# Single changes in a nanobody modelled against a DUF4468 protein

The target was a DUF4468 domain-containing protein from the Chryseobacterium group.

Target sequence: MKKFSLFPSLMCMIFFSIVSCDKTSYKAVEERNFSDMPVGSVDTGASSAVKSVIKSEDSLALKLKDYIISKYLKPEDLRVIDPGERKFHMQQIDLNSDAKKEIFISFYTPYFCGSGGCTLLLLDSKLKLINRFTVIRTPITVDSQTENGWKVLWFKEGNSWKKLMNKNGKYPSNPSLVKPTEEVPETDAVKLFDTDTSKSYSF

Starting nanobody sequence: QVQLVESGGGLVQPGGSLRLSCAASRSISDFLVVGWYRQAPGKERESVASHQVDDEPEYADSVKGRFTISRDNAKNTVYLQMNSLKPEDTAVYYCTTQRFARSKESWGQGTQVTVSS

Computed backbone of the complex, before any changes:
Amino acid sequence: MKKFSLFPSLMCMIFFSIVSCDKTSYKAVEERNFSDMPVGSVDTGASSAVKSVIKSEDSLALKLKDYIISKYLKPEDLRVIDPGERKFHMQQIDLNSDAKKEIFISFYTPYFCGSGGCTLLLLDSKLKLINRFTVIRTPITVDSQTENGWKVLWFKEGNSWKKLMNKNGKYPSNPSLVKPTEEVPETDAVKLFDTDTSKSYSF
Amino acid sequence: QVQLVESGGGLVQPGGSLRLSCAASRSISDFLVVGWYRQAPGKERESVASHQVDDEPEYADSVKGRFTISRDNAKNTVYLQMNSLKPEDTAVYYCTTQRFARSKESWGQGTQVTVSS
């Protein structure tokens, strides 16, 4: 049928090219999260503000789960991680004074850890990878001091500090290659992942 | 699981060059990170160079500009080109590999580099 092959093929290619399934899948996930939010959130102003923060963190966690599964790991690597070990932690902080928060993702389960420490990811606010740090032990320290427009990061190894300065939008990824220093973080530096009270998320 | 065999070490005069090779028992295209460590007598093992896929190589300050890490996926081999060698570079050199920071790094048995006149 000549009419069928011309019109349906073009319309199918257009619909398929838009990747409506992927867009619809993302929309469905976000809509379900949004639809689940309205219940009981207006009892008090403080309660409403707390629920909005919790919903915002859960929405980010869902996006980071998708990032880990679909962008960071290969399918064969995901399959070998025990379901109970598919855990991550996250904290947000503005590192470059652009009023947008960068996102740290930390891991503590065996797949992501070696003899000297674990993997730590740093993403920008659009979930683009800035750094994959290796050999990390938490807590990490974020200084108010900046270099090249980015806050200095500090990693402690034994009794020594490693001072990581951003260059060209990137930090050194392996602190074990960074020369130890007797300098210390400023007293107002912020510790990230300092306690075990941070929420664990599944992927 | 992965076996790594280093070669290319030896005795060299100050200012000389060596190229270390690290042959892997399986495809190195599966390795997210490759690296080189060294250990001098009586000292702790130290990281020298590291390369994550899709990133720039990173080096210890003591070797930056003199050493170059690289990989050849077709030969399943990691290299360390060492130029302008100094007596302080005398050590056993080890290569390492990791797949997405799995629980254990793979290590070779090492190759001796001696820089002496």

The site on the target consisted mostly of loops, including Tyr111 to Ser115 and Lys170 to Asn174, together with Arg132 on a strand and the helical residues Asp77 and Leu177. Each step made one change to the template, the best design up to that point. All structures and effects on binding came from computational prediction and should be read as plausible estimates, since none was measured.

## Step 1: E58L

Leucine replaced Glu58 in the binder's CDR2, which lay against target Pro172 and Ser173 and hydrogen-bonded to the backbone of Ser173 and Asn174. Introduced into the binder, E58L gave a predicted affinity that was severely compromised. Leucine rested on target Asn174 and Leu177, while binder Gln52 and Asp55 gained hydrogen bonds to target Ser173. These contacts apparently could not replace the glutamate's bonds to the loop backbone.

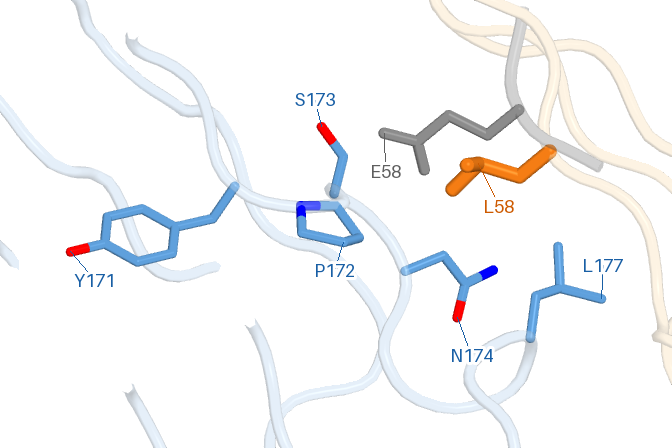
E58L beside target Pro172, Ser173, Asn174 and Leu177, with the old side chain gray, the new one orange and target residues blue. These views use one predicted model apiece and draw its polar contacts as dashes; a bond that most other predictions lack is treated as absent in the text.

## Step 2: S103P

Binder Ser103, in CDR3, only grazed target Tyr111, Cys113 and Gly114 before it became proline. S103P seemed to leave the modelled affinity about intact, and the template was retained. Proline settled against target Phe112 and Cys113, but binder Glu105 lost its hydrogen bond to the backbone of target Ser115. Gain and loss may have cancelled.

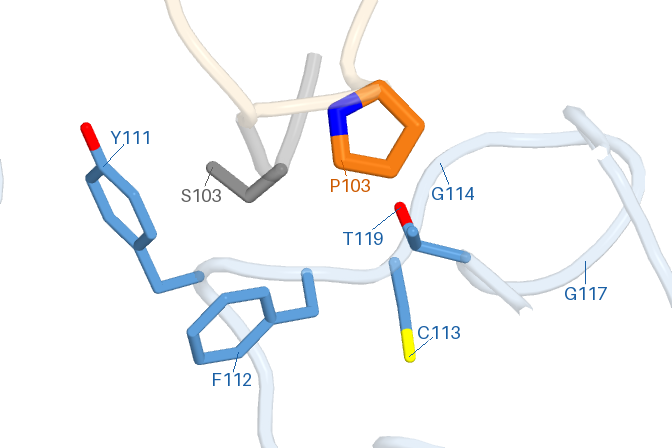
S103P near target Tyr111 to Gly114, with the old binder laid onto the new pose.

## Step 3: K104P

Proline replaced CDR3 Lys104, which had marginal contact with target Cys113. The variant's predicted engagement with the target faded sharply. Proline found no stable contact, binder Glu105 lost both hydrogen bonds to target Ser115, and binder Phe100 left target Lys74. Proline restricts the backbone and may have distorted CDR3.

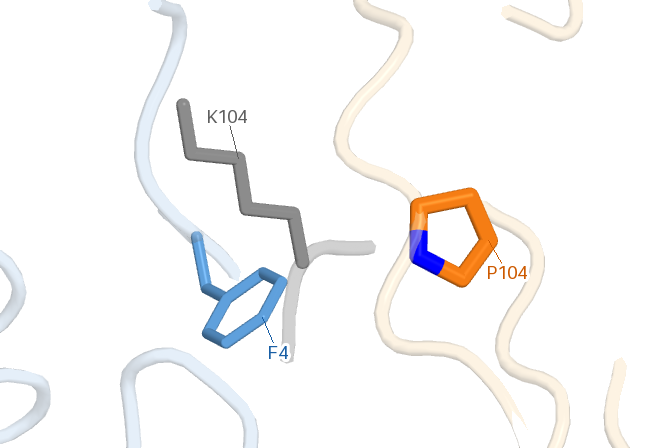
K104P and target Phe4, with the old binder laid onto the new pose.

## Step 4: Q52K

Gln52 in CDR2, which leaned on target Arg132 and hydrogen-bonded to its backbone, became lysine. The change gave a far lower computed affinity. The variant could not be placed reliably on the target. A positive charge beside the arginine, in place of a neutral amide, was a plausible cause.

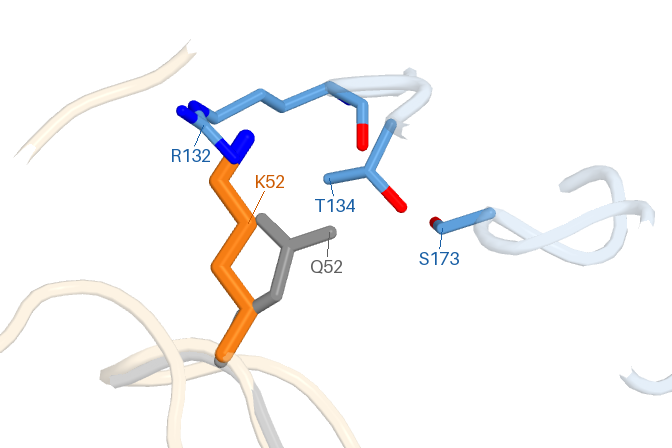
Q52K near target Arg132, Thr134 and Ser173, with the variant laid onto the template's pose.

## Step 5: A101I

Isoleucine replaced CDR3 Ala101, which brushed target Tyr111, Phe112 and Arg132. A101I seemed to diminish the predicted affinity greatly. The binder shifted, with isoleucine against target Asp77, Val80 and Tyr111. Binder Ser103 gained a hydrogen bond to the target's Cys113 backbone, but binder Arg102 left target Tyr111 and binder Glu105 lost its bond to the target's Ser115 backbone. The branched side chain probably did not fit the original arrangement.

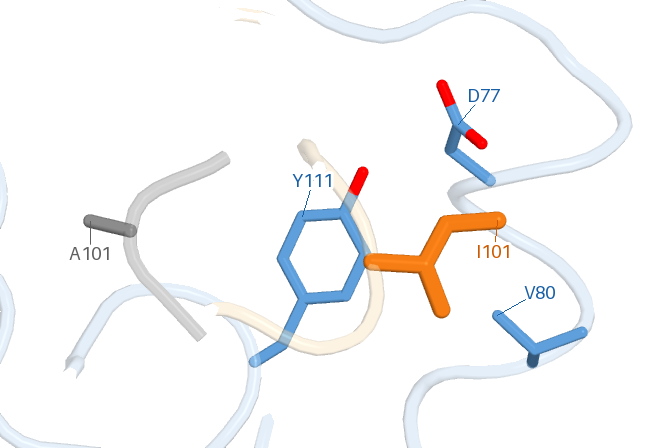
A101I near target Asp77, Val80 and Tyr111, with the old binder laid onto the new pose.

## Step 6: E58V

Binder Glu58, hydrogen-bonded to the backbone of target Ser173 and Asn174, was changed to valine. This variant's engagement was predicted to fall steeply. No dependable binding mode emerged, perhaps because valine, like leucine, has no side-chain oxygen to accept those bonds.

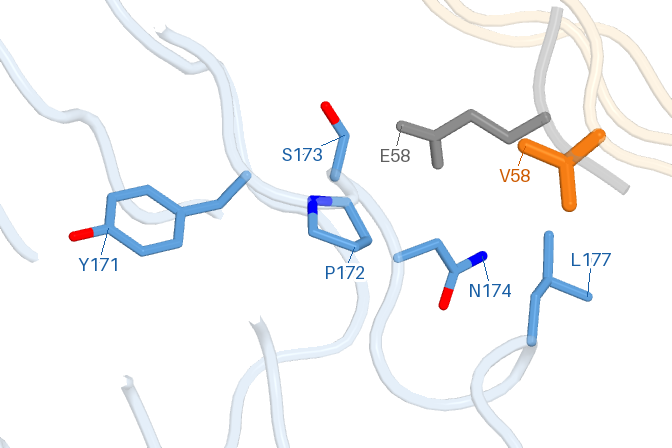
E58V beside target Tyr171 to Asn174 and Leu177.

## Step 7: V33K

Val33 in CDR1, in faint contact with target Arg132 and Thr134, became lysine. With V33K, the expected affinity was heavily compromised. The binder's position became uncertain, so no new contacts could be assigned. A long, positively charged side chain may have been unwelcome near target Arg132.

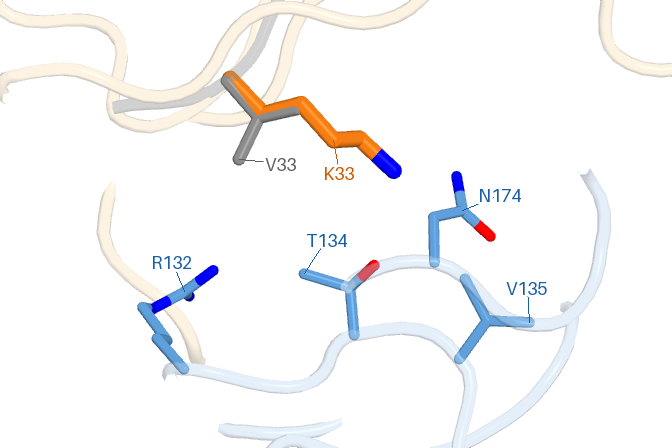
V33K near target Arg132, Thr134 and Val135, with the variant laid onto the template's pose.

## Step 8: E105F

Phenylalanine replaced CDR3 Glu105, which hydrogen-bonded to both the backbone and side chain of target Ser115. E105F appeared to weaken modelled binding drastically. The complex had no well-defined arrangement. A phenyl ring cannot reproduce the carboxylate's hydrogen bonds, and the target's glycine-rich loop presumably offered it little hydrophobic surface.

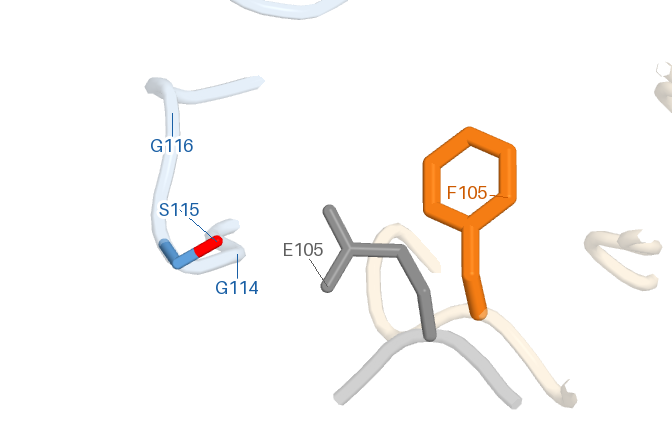
E105F beside target Gly114, Ser115 and Gly116.

## Step 9: E58D

Binder Glu58, which reached target Pro172 to Asn174, was changed to aspartate. The variant's predicted engagement faded, though less than with leucine or valine. Aspartate touched target Leu177 and made neither hydrogen bond to the loop backbone. Because the charge was unchanged, the glutamate's extra methylene of reach probably mattered.

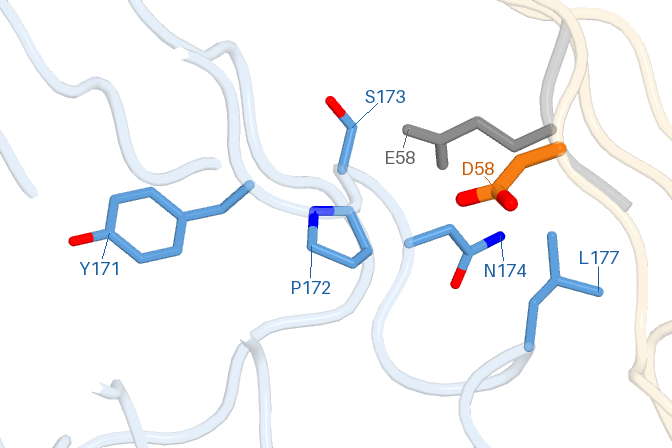
E58D beside target Tyr171 to Asn174 and Leu177.

## Step 10: A101L

Leucine replaced binder Ala101, with its slight contacts to target Tyr111, Phe112 and Arg132. The resulting computed affinity was much poorer. Leucine lay against target Asp77 and Tyr111, and its backbone hydrogen-bonded to that tyrosine, but the pose moved and binder Arg102 lost its own contact there. As with isoleucine, added bulk seemed to displace the binder.

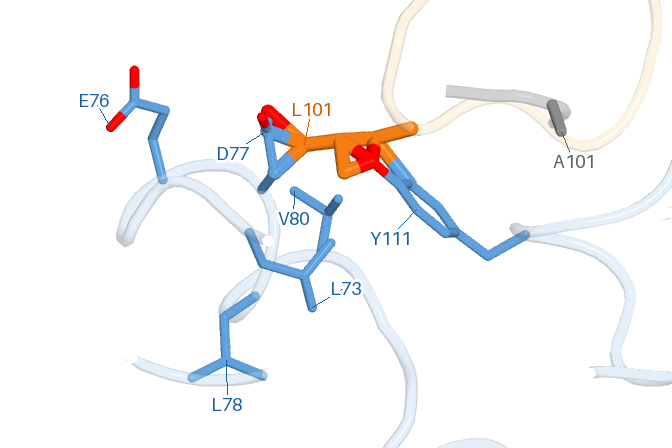
A101L near target Asp77, Val80 and Tyr111, with the old binder laid onto the new pose.

## Step 11: A101W

The same alanine, lightly touching target Tyr111, Phe112 and Arg132, became tryptophan. A101W seemed to reduce the predicted affinity severely. The indole met target Tyr111, while binder Phe100 lost contact with target Lys74, again suggesting limited room.

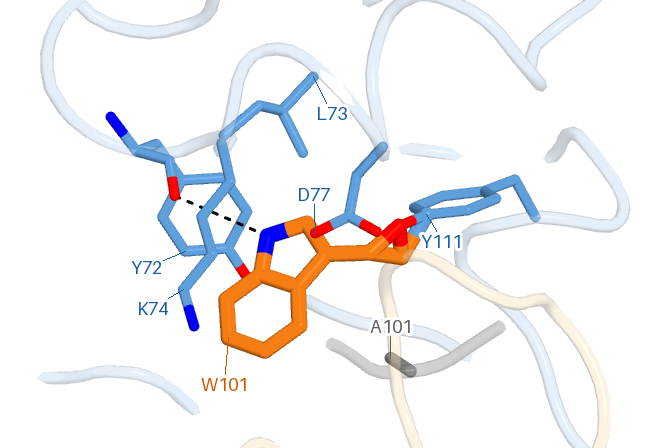
A101W near target Tyr72, Lys74, Asp77 and Tyr111, with the old binder laid onto the new pose.

## Step 12: Q52E

Glutamate replaced binder Gln52, the hydrogen-bond partner of the target's Arg132 backbone. The variant's modelled engagement dropped sharply. No trustworthy pose was found, despite the complementary charge. Glutamate cannot normally donate a hydrogen bond, and the failure of both charges suggested that the neutral amide mattered.

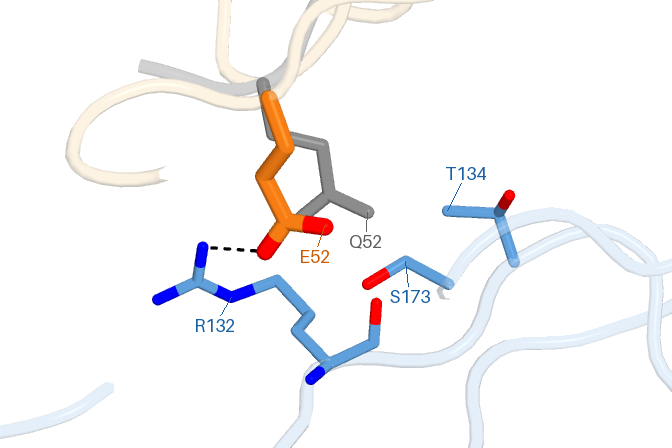
Q52E beside target Arg132, Thr134 and Ser173.

## Step 13: L32I

Leu32 in CDR1, which rested on target Arg132, became isoleucine. Introduced into the binder, L32I gave an improved predicted affinity, and the variant became the template. Isoleucine kept the contact, and two hydrogen bonds appeared, from binder Gln98 to target Arg132 and from the binder's Ala101 backbone to target Asp77. Moving the side-chain branch may have let CDR3 settle more closely.

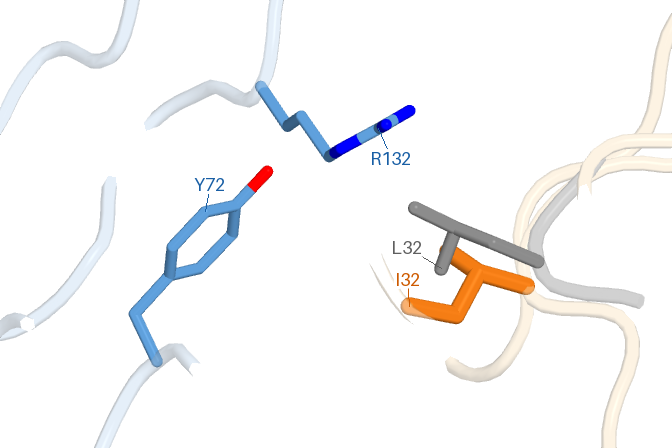
L32I beside target Tyr72 and Arg132.

## Step 14: R102N

In the L32I template, asparagine replaced CDR3 Arg102, which lay against target Tyr111. R102N seemed to enhance the computed affinity and was also carried forward. Asparagine retained the tyrosine contact, and binder Glu105 gained one with target Gly114. A compact polar residue may have suited the loop better, although the contacts explained little of the gain.

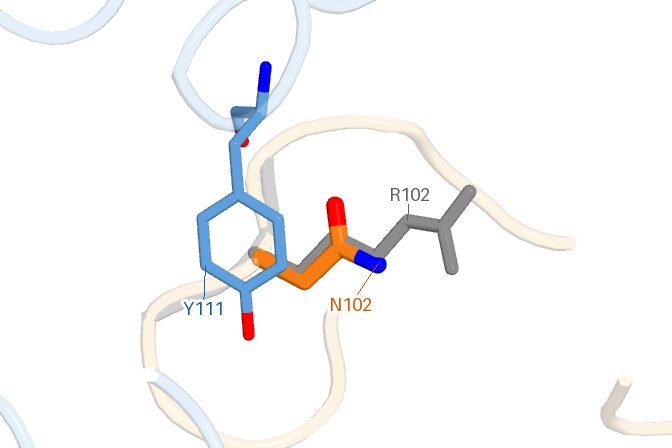
R102N beside target Tyr111.

## Step 15: N102W

The binder's new Asn102, resting on target Tyr111, became tryptophan. The variant's engagement was expected to fade greatly. The indole lay instead against target Phe112, Thr119 and Thr134. Binder Gln52 gained a hydrogen bond to target Arg132, but both bonds acquired with L32I vanished, and binder Phe100 left target Glu76. Accommodating the ring probably pulled CDR3 from those partners.

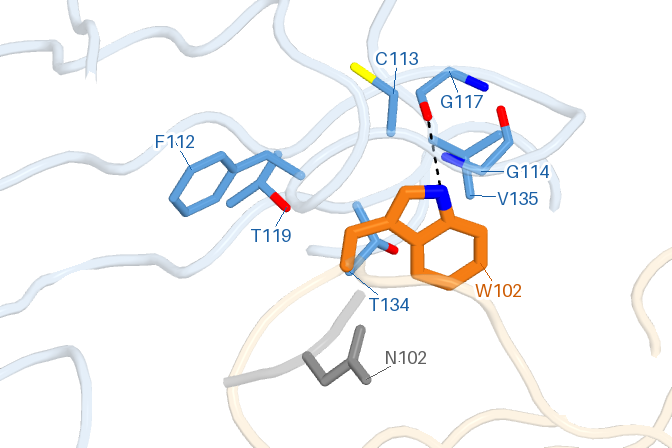
N102W near target Phe112, Thr119 and Thr134, with the old binder laid onto the new pose.

## Step 16: A101W

Tryptophan again replaced binder Ala101, which now touched target Tyr72 and hydrogen-bonded through its backbone to target Asp77. In this template, A101W gave a badly compromised predicted affinity. The indole bonded to the target's Tyr72 backbone and contacted Tyr72, Leu73 and Arg132. However, binder Phe100 moved from target Lys74 to Asp77, and binder Gln98 and Ser103 lost their hydrogen bonds to target Arg132 and Tyr111, respectively. The local gains apparently came at the expense of the surrounding loop.

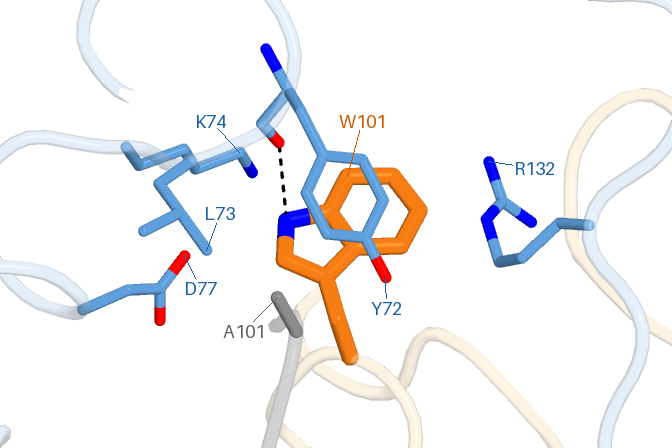
A101W beside target Tyr72, Leu73, Asp77 and Arg132.

## Step 17: S50P

Ser50 in CDR2, which skimmed target Asn174 and Leu177, became proline. S50P seemed to diminish the modelled affinity greatly, and the template stayed unchanged. The variant adopted no reliable pose. Such slight contacts did not explain the loss, but proline may have disturbed the backbone supporting CDR2.

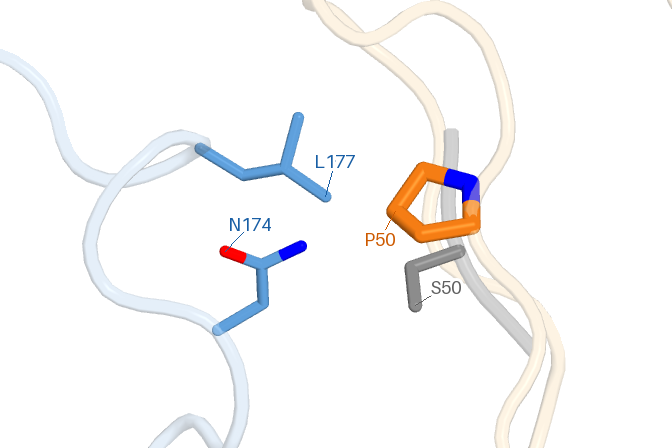
S50P beside target Asn174 and Leu177.

## The design with L32I and R102N

The best design carried L32I and R102N. It was predicted to bind far better than the starting nanobody, and its interface was modelled with confidence.

Final sequence: QVQLVESGGGLVQPGGSLRLSCAASRSISDFIVVGWYRQAPGKERESVASHQVDDEPEYADSVKGRFTISRDNAKNTVYLQMNSLKPEDTAVYYCTTQRFANSKESWGQGTQVTVSS

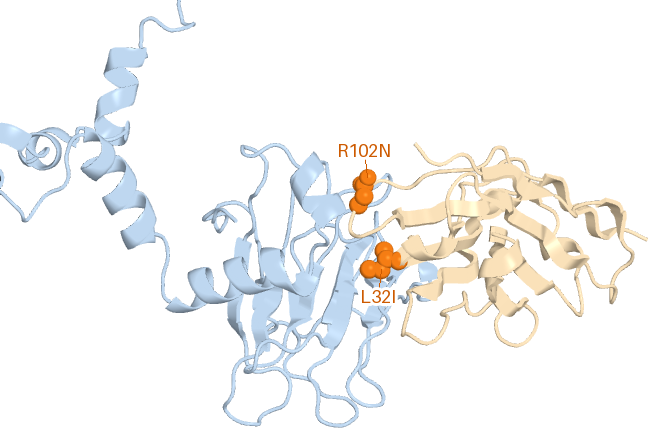
The final complex, with the target pale blue, the binder pale orange and the L32I and R102N side chains as orange spheres.

Around target Arg132, the predictions favored isoleucine at binder position 32 for packing and glutamines at 52 and 98 for hydrogen bonding. Along target Lys170 to Asn174, they favored a glutamate at binder position 58, long enough to reach the loop backbone. Binder Asp55 supplied a salt bridge to target Lys170, and framework Ser47 touched target Leu177, though neither was varied.

In CDR3, the predictions favored a small alanine at 101, facing target Tyr72 and Asp77, and a compact asparagine at 102, facing target Tyr111. Around these, binder Phe100 rested on target Lys74 and Glu76, binder Ser103 hydrogen-bonded to target Tyr111, Phe112 and Thr119, and binder Glu105 held the target's Ser115 backbone.

In the binder, the predictions disfavored larger hydrophobic residues at 101, tryptophan at 102, either charge at 52, lysine at 33, shorter or nonpolar residues at 58, phenylalanine at 105, and proline at 50 or 104. Overall, they favored changes that preserved the hydrogen bonds to the target's backbone without adding bulk.